The target is UPF0102 protein A2583_01125, from an unclassified member of the Bdellovibrionales.

Target sequence: MESQELPETRQELGRRIEDAALELLLSSGNYKLLRRNYRCKTGEIDLICEEVRGDAALELVFIEVRARTAGGWVDGVESVGPVKQSRLRRAAQRFLMTYRGHALEVRFDVLAWDGRVWTHLRDAWCGDDCSF

Starting minibinder sequence: MPLSDDEMDALLDRVDAAIERIARESPGLSIEEQARAVLAAAEEIIRRATGRPPDLDQLPALFTYMFFWDRSRRRRERAAQ

Computed backbone of the complex, before any changes:
């Protein structure tokens, strides 16, 4: 018997998890989707949203969606390390050159599925800590 | 006359270089002073690359980028406490 690989690829599974993450965000009523799977030469951003909470300032949110094992951030999927952070930062910069909204703040979030619960890490990393 | 991907990347490299230079050479500037210097540098870079002053629609993006940079700086400062 050949390997026990799933009929669904890792990318197909990731897309289904991404769909669920988006549904979770939109169900709050605080998020508006601007782009999904934004790609440029240097990187890809899973979800780009605007968020407003009550009378808080509008924020532009770049979101990485991940699946991981309970109890850890890494589950055979690489963490957001310095190289990936640099690529995500450039992708965000490119998006910002076309952005016409009114958000005055930007943040990077991680939405992680561990098989049972979602964890939403708000402001999980910043683009200049790793490589300026 | 939109910029190509390569032209956009070159422009962003120059903006990043200006930010890094201002941060390195002017450590005594307040955050507001640094932001103004970065904005002025970015406007000049855009003007040289496109041959015209920045589009008013692009100014909000530059402000958003500056707030992103400042937020990252504040977070580093809190973590150092």
């Amino acid at each position: 018997m050949e390997s026990q690989e799933l009929p669904e690829t890792r990318q197909e599974l990731g897309r289904r998890i991404e769909d669920a993450a988006l549904e979770l965000l939109l169900s709050s009523g605080n998020y508006k989707l601007l782009r999904r799977n934004y790609r440029c030469k240097t990187g890809e951003i899973d979800l780009i949203c605007e968020e407003v909470r009550g009378d808080a300032a509008l924020e532009l949110v770049f979101i990485e969606v991940r699946a991981r094992t309970a109890g850890g951030w890494v589950d055979g999927v690489e963490s957001v390390g310095p190289v990936k952070q640099s690529r995500l930062r450039r992708a965000a910069q490119r998006f910002l050159m076309t952005y016409r909204g009114h958000a005055l703040e930007v943040r990077f979030d991680v939405l992680a599925w561990d098989g049972r619960v979602w964890t939403h890490l708000r402001d999980a990393w910043c683009g200049d800590d790793c490589s300026f | 006359m939109p910029l190509s991907d390569d032209e956009m990347d070159a422009l962003l490299d120059r903006v990043d270089a200006a930010i890094e230079r201002i941060a390195r050479e002017s450590p005594g500037l307040s955050i507001e002073e640094q932001a103004r210097a970065v904005l002025a540098a970015a406007e000049e870079i855009i003007r040289r690359a496109t041959g015209r002053p920045p589009d008013l629609d692009q100014l909000p993006a530059l402000f958003t980028y500056m707030f992103f940079w400042d937020r990252s700086r504040r977070r580093r400062e809190r973590a150092a406490q």

All structures and effects on binding described here come from a prediction model and are presumably reasonable guesses, but none has been measured.

The first mutant has proline in place of Asp9, a residue in the binder's first helix that forms salt bridges with the target's Arg90 and Arg94. It comes out far behind the starting design in the prediction, with no reliable placement on the target. Proline removes the charge and may also distort the helix.

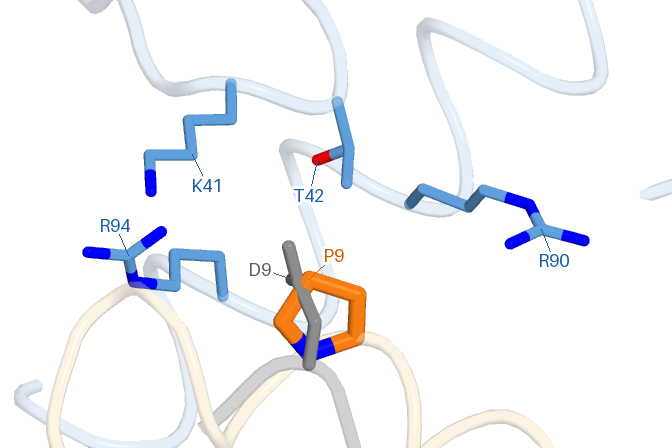
Proline in place of Asp9 near the target's Lys41, Arg90 and Arg94, with the old side chain gray, the new one orange and target residues blue. In every panel, a dashed line is a polar contact in that particular model; the description keeps to bonds found in a majority of the models.

Leucine replaces the binder's Glu20, which has no lasting contact with the target. Predicted binding is essentially unchanged, and the substitution is not kept. The binder shifts and gains contacts through its third helix, but Leu20 itself still finds no partner.

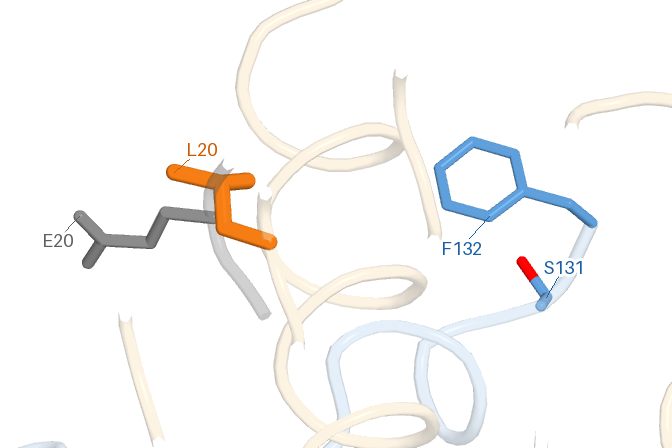
Leucine in place of Glu20, with the target's Ser131 and Phe132.

Glutamate is tried in place of Tyr65, which lies in the third helix against the target's Gln93 and Leu96. This mutant underperforms in silico, and its docking becomes uncertain. A charged group is probably a poor replacement for an aromatic ring beside a leucine.

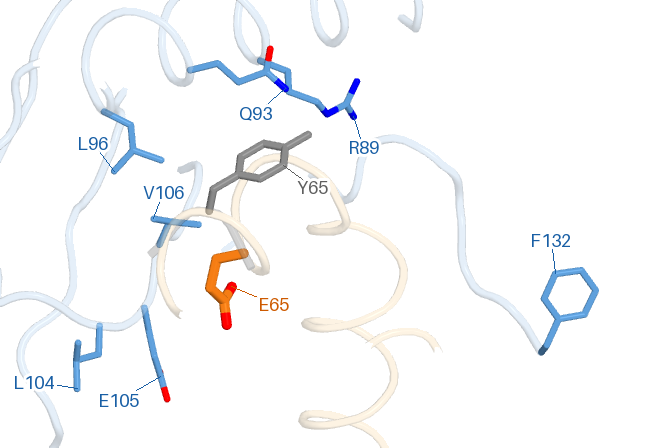
Glutamate in place of Tyr65, with target residues including Gln93 and Leu96.

The binder's Asp5 rests against the target's Lys41 and holds Arg94 through both a salt bridge and a backbone hydrogen bond. Lysine here gives a far poorer predicted binder, without a dependable bound arrangement. The reversed charge likely turns attraction into repulsion.

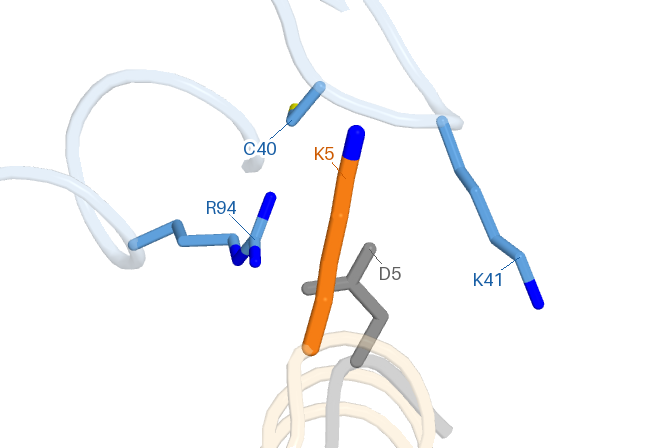
Lysine in place of Asp5, with the target's Lys41 and Arg94.

Alanine in place of Asp9 again alters the partner of the target's Arg90 and Arg94. The mutant falls far behind in the prediction and cannot be placed with confidence. Since alanine suits a helix well, loss of the carboxylate is the simplest explanation for both results at this position.

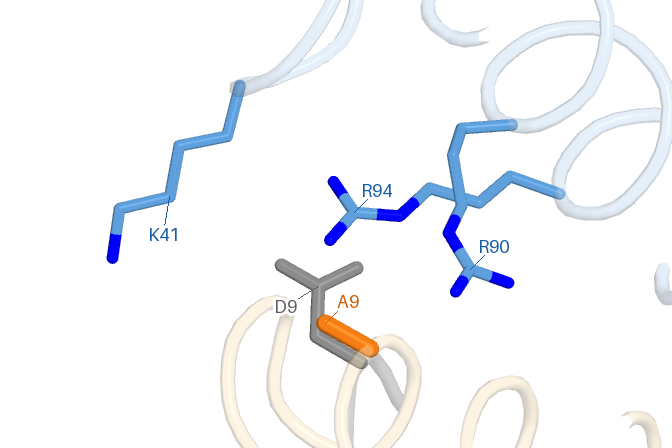
Alanine in place of Asp9, with the target's Lys41, Arg90 and Arg94.

One turn along the helix, Asp13 also pairs with the target's Arg90. With glutamate in its place, the design underperforms in silico and its position on the target is uncertain. The charge is the same, so the reach of the side chain appears to matter too.

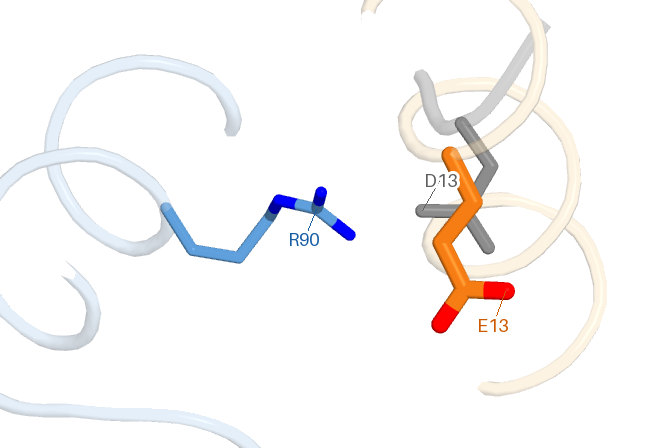
Glutamate in place of Asp13, with the target's Arg90.

Leucine takes the place of Val15, a first-helix residue with no consistent target contact. The mutant comes out ahead in the prediction and becomes the best design so far. Leu15 just grazes the target's Met97, while the binder resettles so that its Phe68 also meets the target's Arg89, Gln93 and Leu96. The benefit may owe as much to this reseating as to the longer nonpolar side chain.

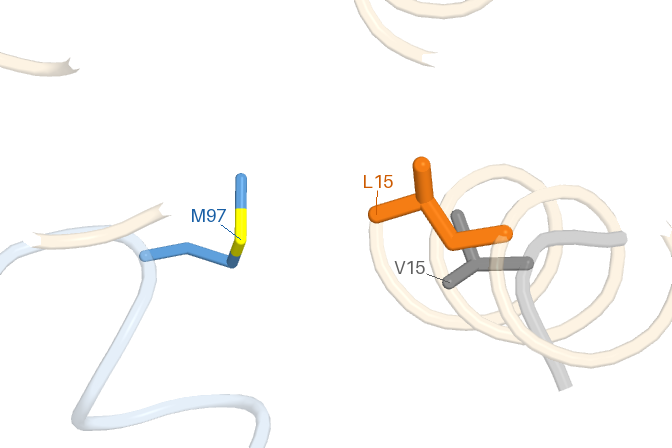
Leucine in place of Val15, with the target's Met97.

On this Leu15 background, isoleucine replaces Phe67, which leans on the target's Leu104 from the third helix. The two designs are about level in silico, so phenylalanine stays. Ile67 preserves the contact, suggesting that no ring is needed here.

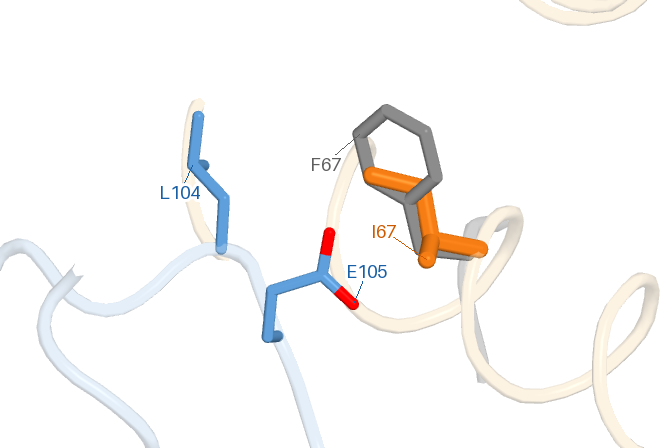
Isoleucine in place of Phe67, with the target's Leu104 and Glu105.

The binder's Thr64 sits against the target's Leu96 and Leu104 and hydrogen-bonds to the backbone of Ala103. Aspartate in its place makes a poorer predicted binder. Asp64 only brushes the target's Val106, the binder moves, and its Phe68 leaves Gln93 and Leu96. Threonine offers both a methyl group and a hydrogen-bond donor, which probably fit this largely nonpolar site better than a charge does.

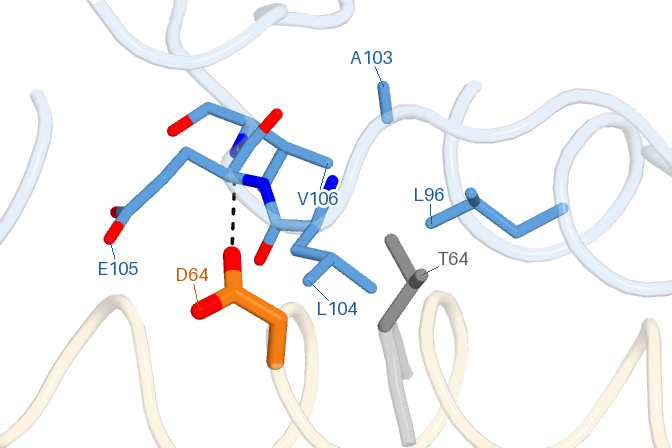
Aspartate in place of Thr64, with the target's Leu96, Ala103, Leu104 and Val106.

Methionine is tried in place of Phe67, the neighbor of the target's Leu104. The prediction shows little difference, and the substitution is set aside. Met67 makes no persistent contact, and the binder's Asp16 and Tyr65 lose hydrogen bonds to the target's Gln93, while its Leu62 gains contact with Met97. Position 67 seems to contribute little.

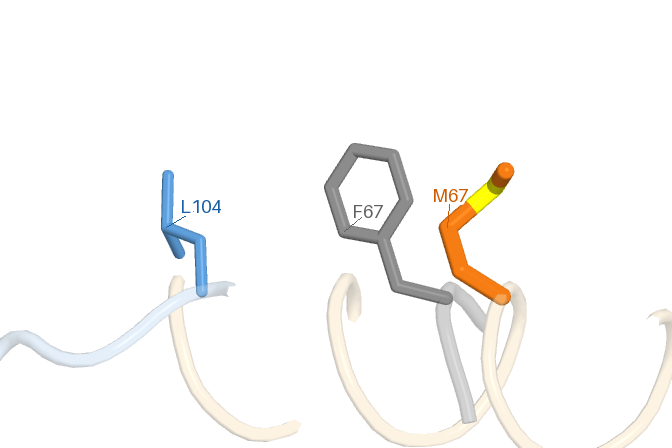
Methionine in place of Phe67, with the target's Leu104.

Arginine replaces the binder's Leu12, which nestles among the target's Arg90, Gln93, Arg94 and Met97. The mutant underperforms by a wide margin in silico, and no credible complex emerges. The substitution likely spoils close nonpolar packing while forcing a positive charge between two arginines.

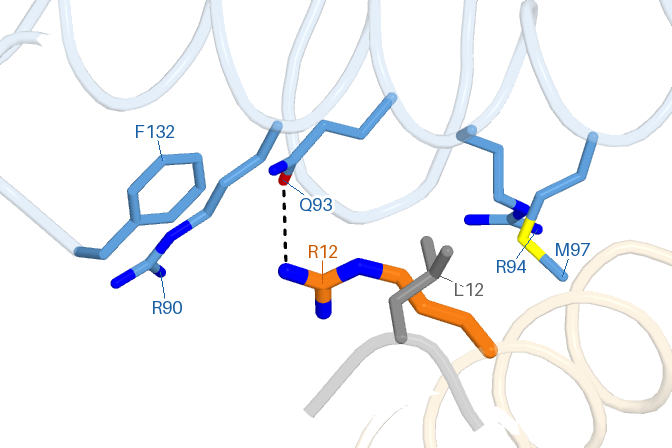
Arginine in place of Leu12, with the target's Arg90, Gln93, Arg94 and Met97.

The next mutant combines asparagine in place of Ser26, methionine in place of Phe68 and glutamine in place of Ser72. Ser26 lies in a loop without regular target contact, Phe68 touches the target's Arg89, Gln93, Leu96, Val106 and Phe108, and Ser72 only skims Arg89. The result is a better predicted binder, and all three substitutions are carried forward. Met68 keeps every partner but Arg89, while positions 26 and 72 behave much as before. The binder's Arg76 is no longer close to the target's Arg89, which may ease repulsion, but no single substitution can be credited.

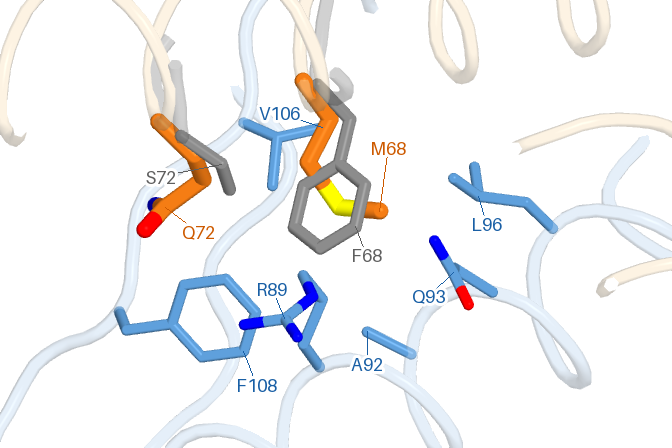
Methionine in place of Phe68 and glutamine in place of Ser72, with the target's Arg89, Gln93, Leu96, Val106 and Phe108.

Another mutant has asparagine in place of Asp6, lysine in place of Ile46 and leucine in place of Phe63. Asp6 forms a salt bridge with the target's Lys41, Ile46 reaches Met97 from the second helix, and Phe63 lightly touches Leu104. The combination lands far behind the best design so far in the prediction. Leu63 does settle against Leu104, but Asn6 keeps only a hydrogen bond and Lys46 gives up Met97. The binder's Asp57 and Gln58 also lose their links to the target's Arg100 and Met97. Several losses may add up, and their shares cannot be separated.

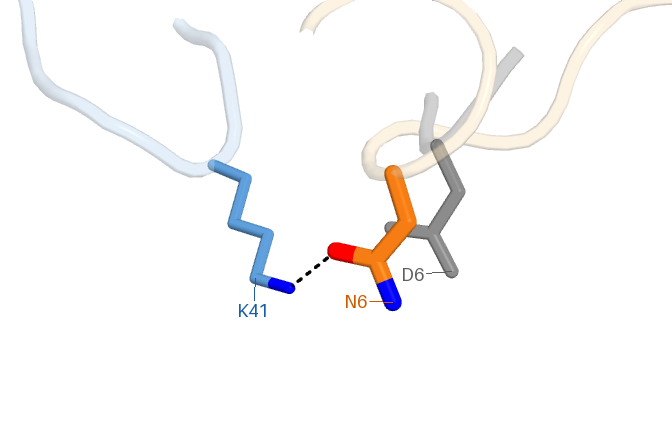
Asparagine in place of Asp6, with the target's Lys41.

Asparagine replaces the binder's Asp16, which has a salt bridge to the target's Arg90 and a hydrogen bond to Gln93. This mutant is a poorer predicted binder. The hydrogen bond survives and the salt bridge does not. As the two side chains are nearly the same shape, the missing charge is the likely cause.

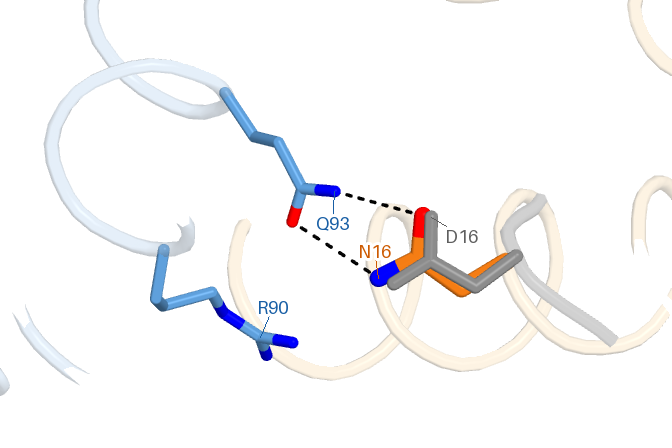
Asparagine in place of Asp16, with the target's Arg90 and Gln93.

In the third helix, Arg71 pairs with the target's Glu105 and Asp123 and hydrogen-bonds to the backbone of Val106. With lysine in its place, the mutant outperforms the best design so far in silico and succeeds it. Lys71 retains the bonds to Val106 and Asp123 but not Glu105, and the binder's Asp55 gains a salt bridge to the target's Arg100. That distant pairing may help, though the local contacts do not explain the gain.

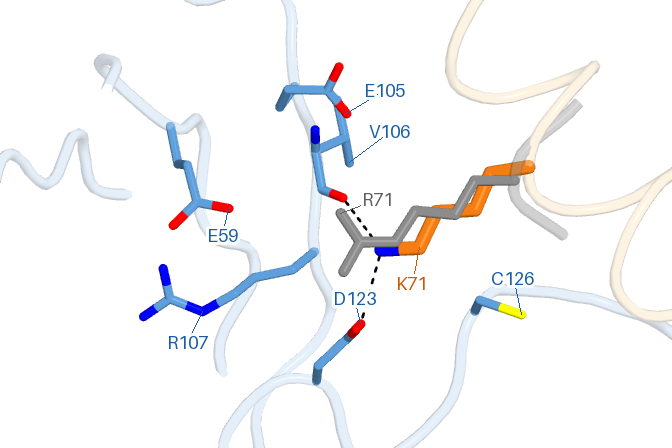
Lysine in place of Arg71, with the target's Glu105, Val106 and Asp123.

Arginine is tried in place of Pro60, which lies early in the third helix against the target's His102. The mutant trails far behind in the prediction. Arg60 touches the target's Leu104 and bonds to the backbone of Tyr99 and Gly101, but it also approaches the positively charged Arg100. Meanwhile the binder's Gln58, Ala61 and Tyr65 lose contacts with the target's Met97, Tyr99 and Leu96, respectively. Repulsion and disturbed packing presumably outweigh the new hydrogen bonds.

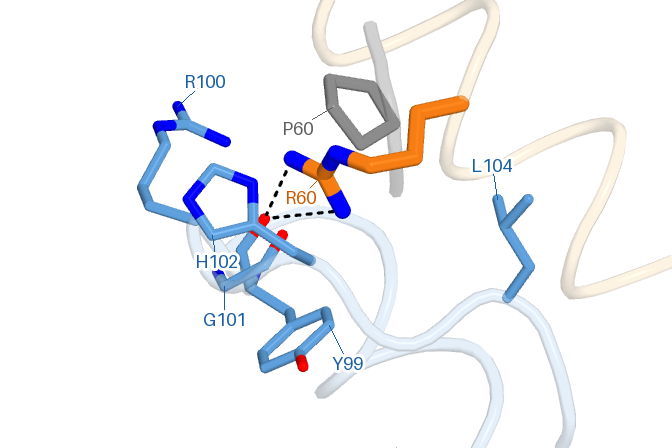
Arginine in place of Pro60, with the target's Tyr99, Arg100, Gly101, His102 and Leu104.

Asparagine in place of Asp16 returns, now with alanine in place of Leu56 and leucine in place of Gln58. On this background Asp16 engages the target's Arg89, Arg90 and Gln93, Leu56 has no stable partner, and Gln58 lies against Arg100 and bonds to the backbone of Met97. The mutant is a much poorer predicted binder. Asn16 holds only Gln93, neither Ala56 nor Leu58 keeps a target contact, and the binder loses Asp57's salt bridge to Arg100 and Ala61's contact with Tyr99. The drop exceeds that seen earlier with Asn16 alone, so the other substitutions may add to the cost.

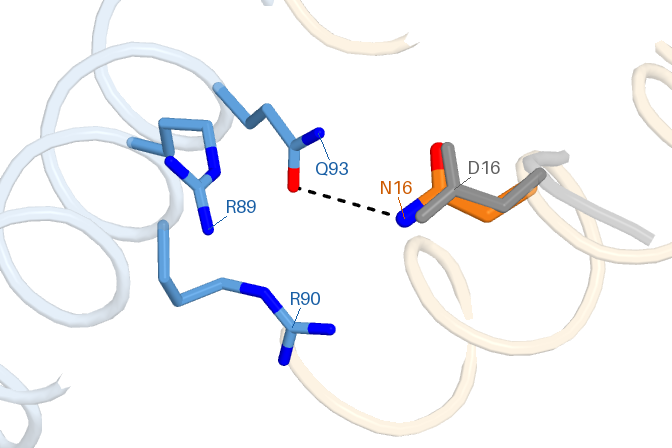
Asparagine in place of Asp16, with the target's Arg89, Arg90 and Gln93.

The best design overall carries Leu15, Asn26, Met68, Lys71 and Gln72. It comes out far ahead of the starting design in the prediction, with a confidently modelled interface.

Final sequence: MPLSDDEMDALLDRLDAAIERIARENPGLSIEEQARAVLAAAEEIIRRATGRPPDLDQLPALFTYMFMWDKQRRRRERAAQ

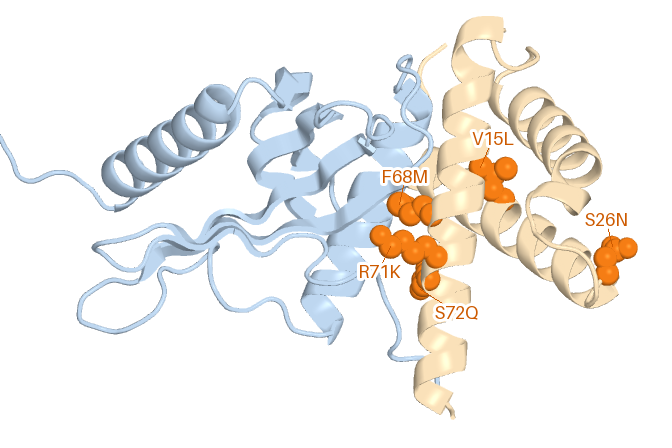
The final complex, with the target pale blue, the binder pale orange and the side chains that differ from the start as orange spheres.

Against this target, the predictions favor an acidic face on the binder's first helix. Aspartates at 5, 6, 9, 13 and 16 meet the target's Lys41, Arg89, Arg90 and Arg94, while leucines at 12 and 15 supply nonpolar contact around Met97. The binder's Asp55 and Asp57 pair with the target's Arg100, and its Gln58 and Pro60 fit along the neighboring backbone and His102.

In the third helix, the predictions favor uncharged side chains over the target's Leu96, Leu104, Val106 and Phe108: threonine at 64, tyrosine at 65 and a sizeable nonpolar residue such as methionine at 68. Lysine at 71 is preferred for reaching the target's Asp123 and the backbone of Val106, whereas positions 20 and 67 tolerate the changes tried. The predictions disfavor removing or reversing the first helix's negative charges, lengthening Asp13, placing acids at 64 or 65, and putting arginine at 12 or 60, close to the target's own arginines.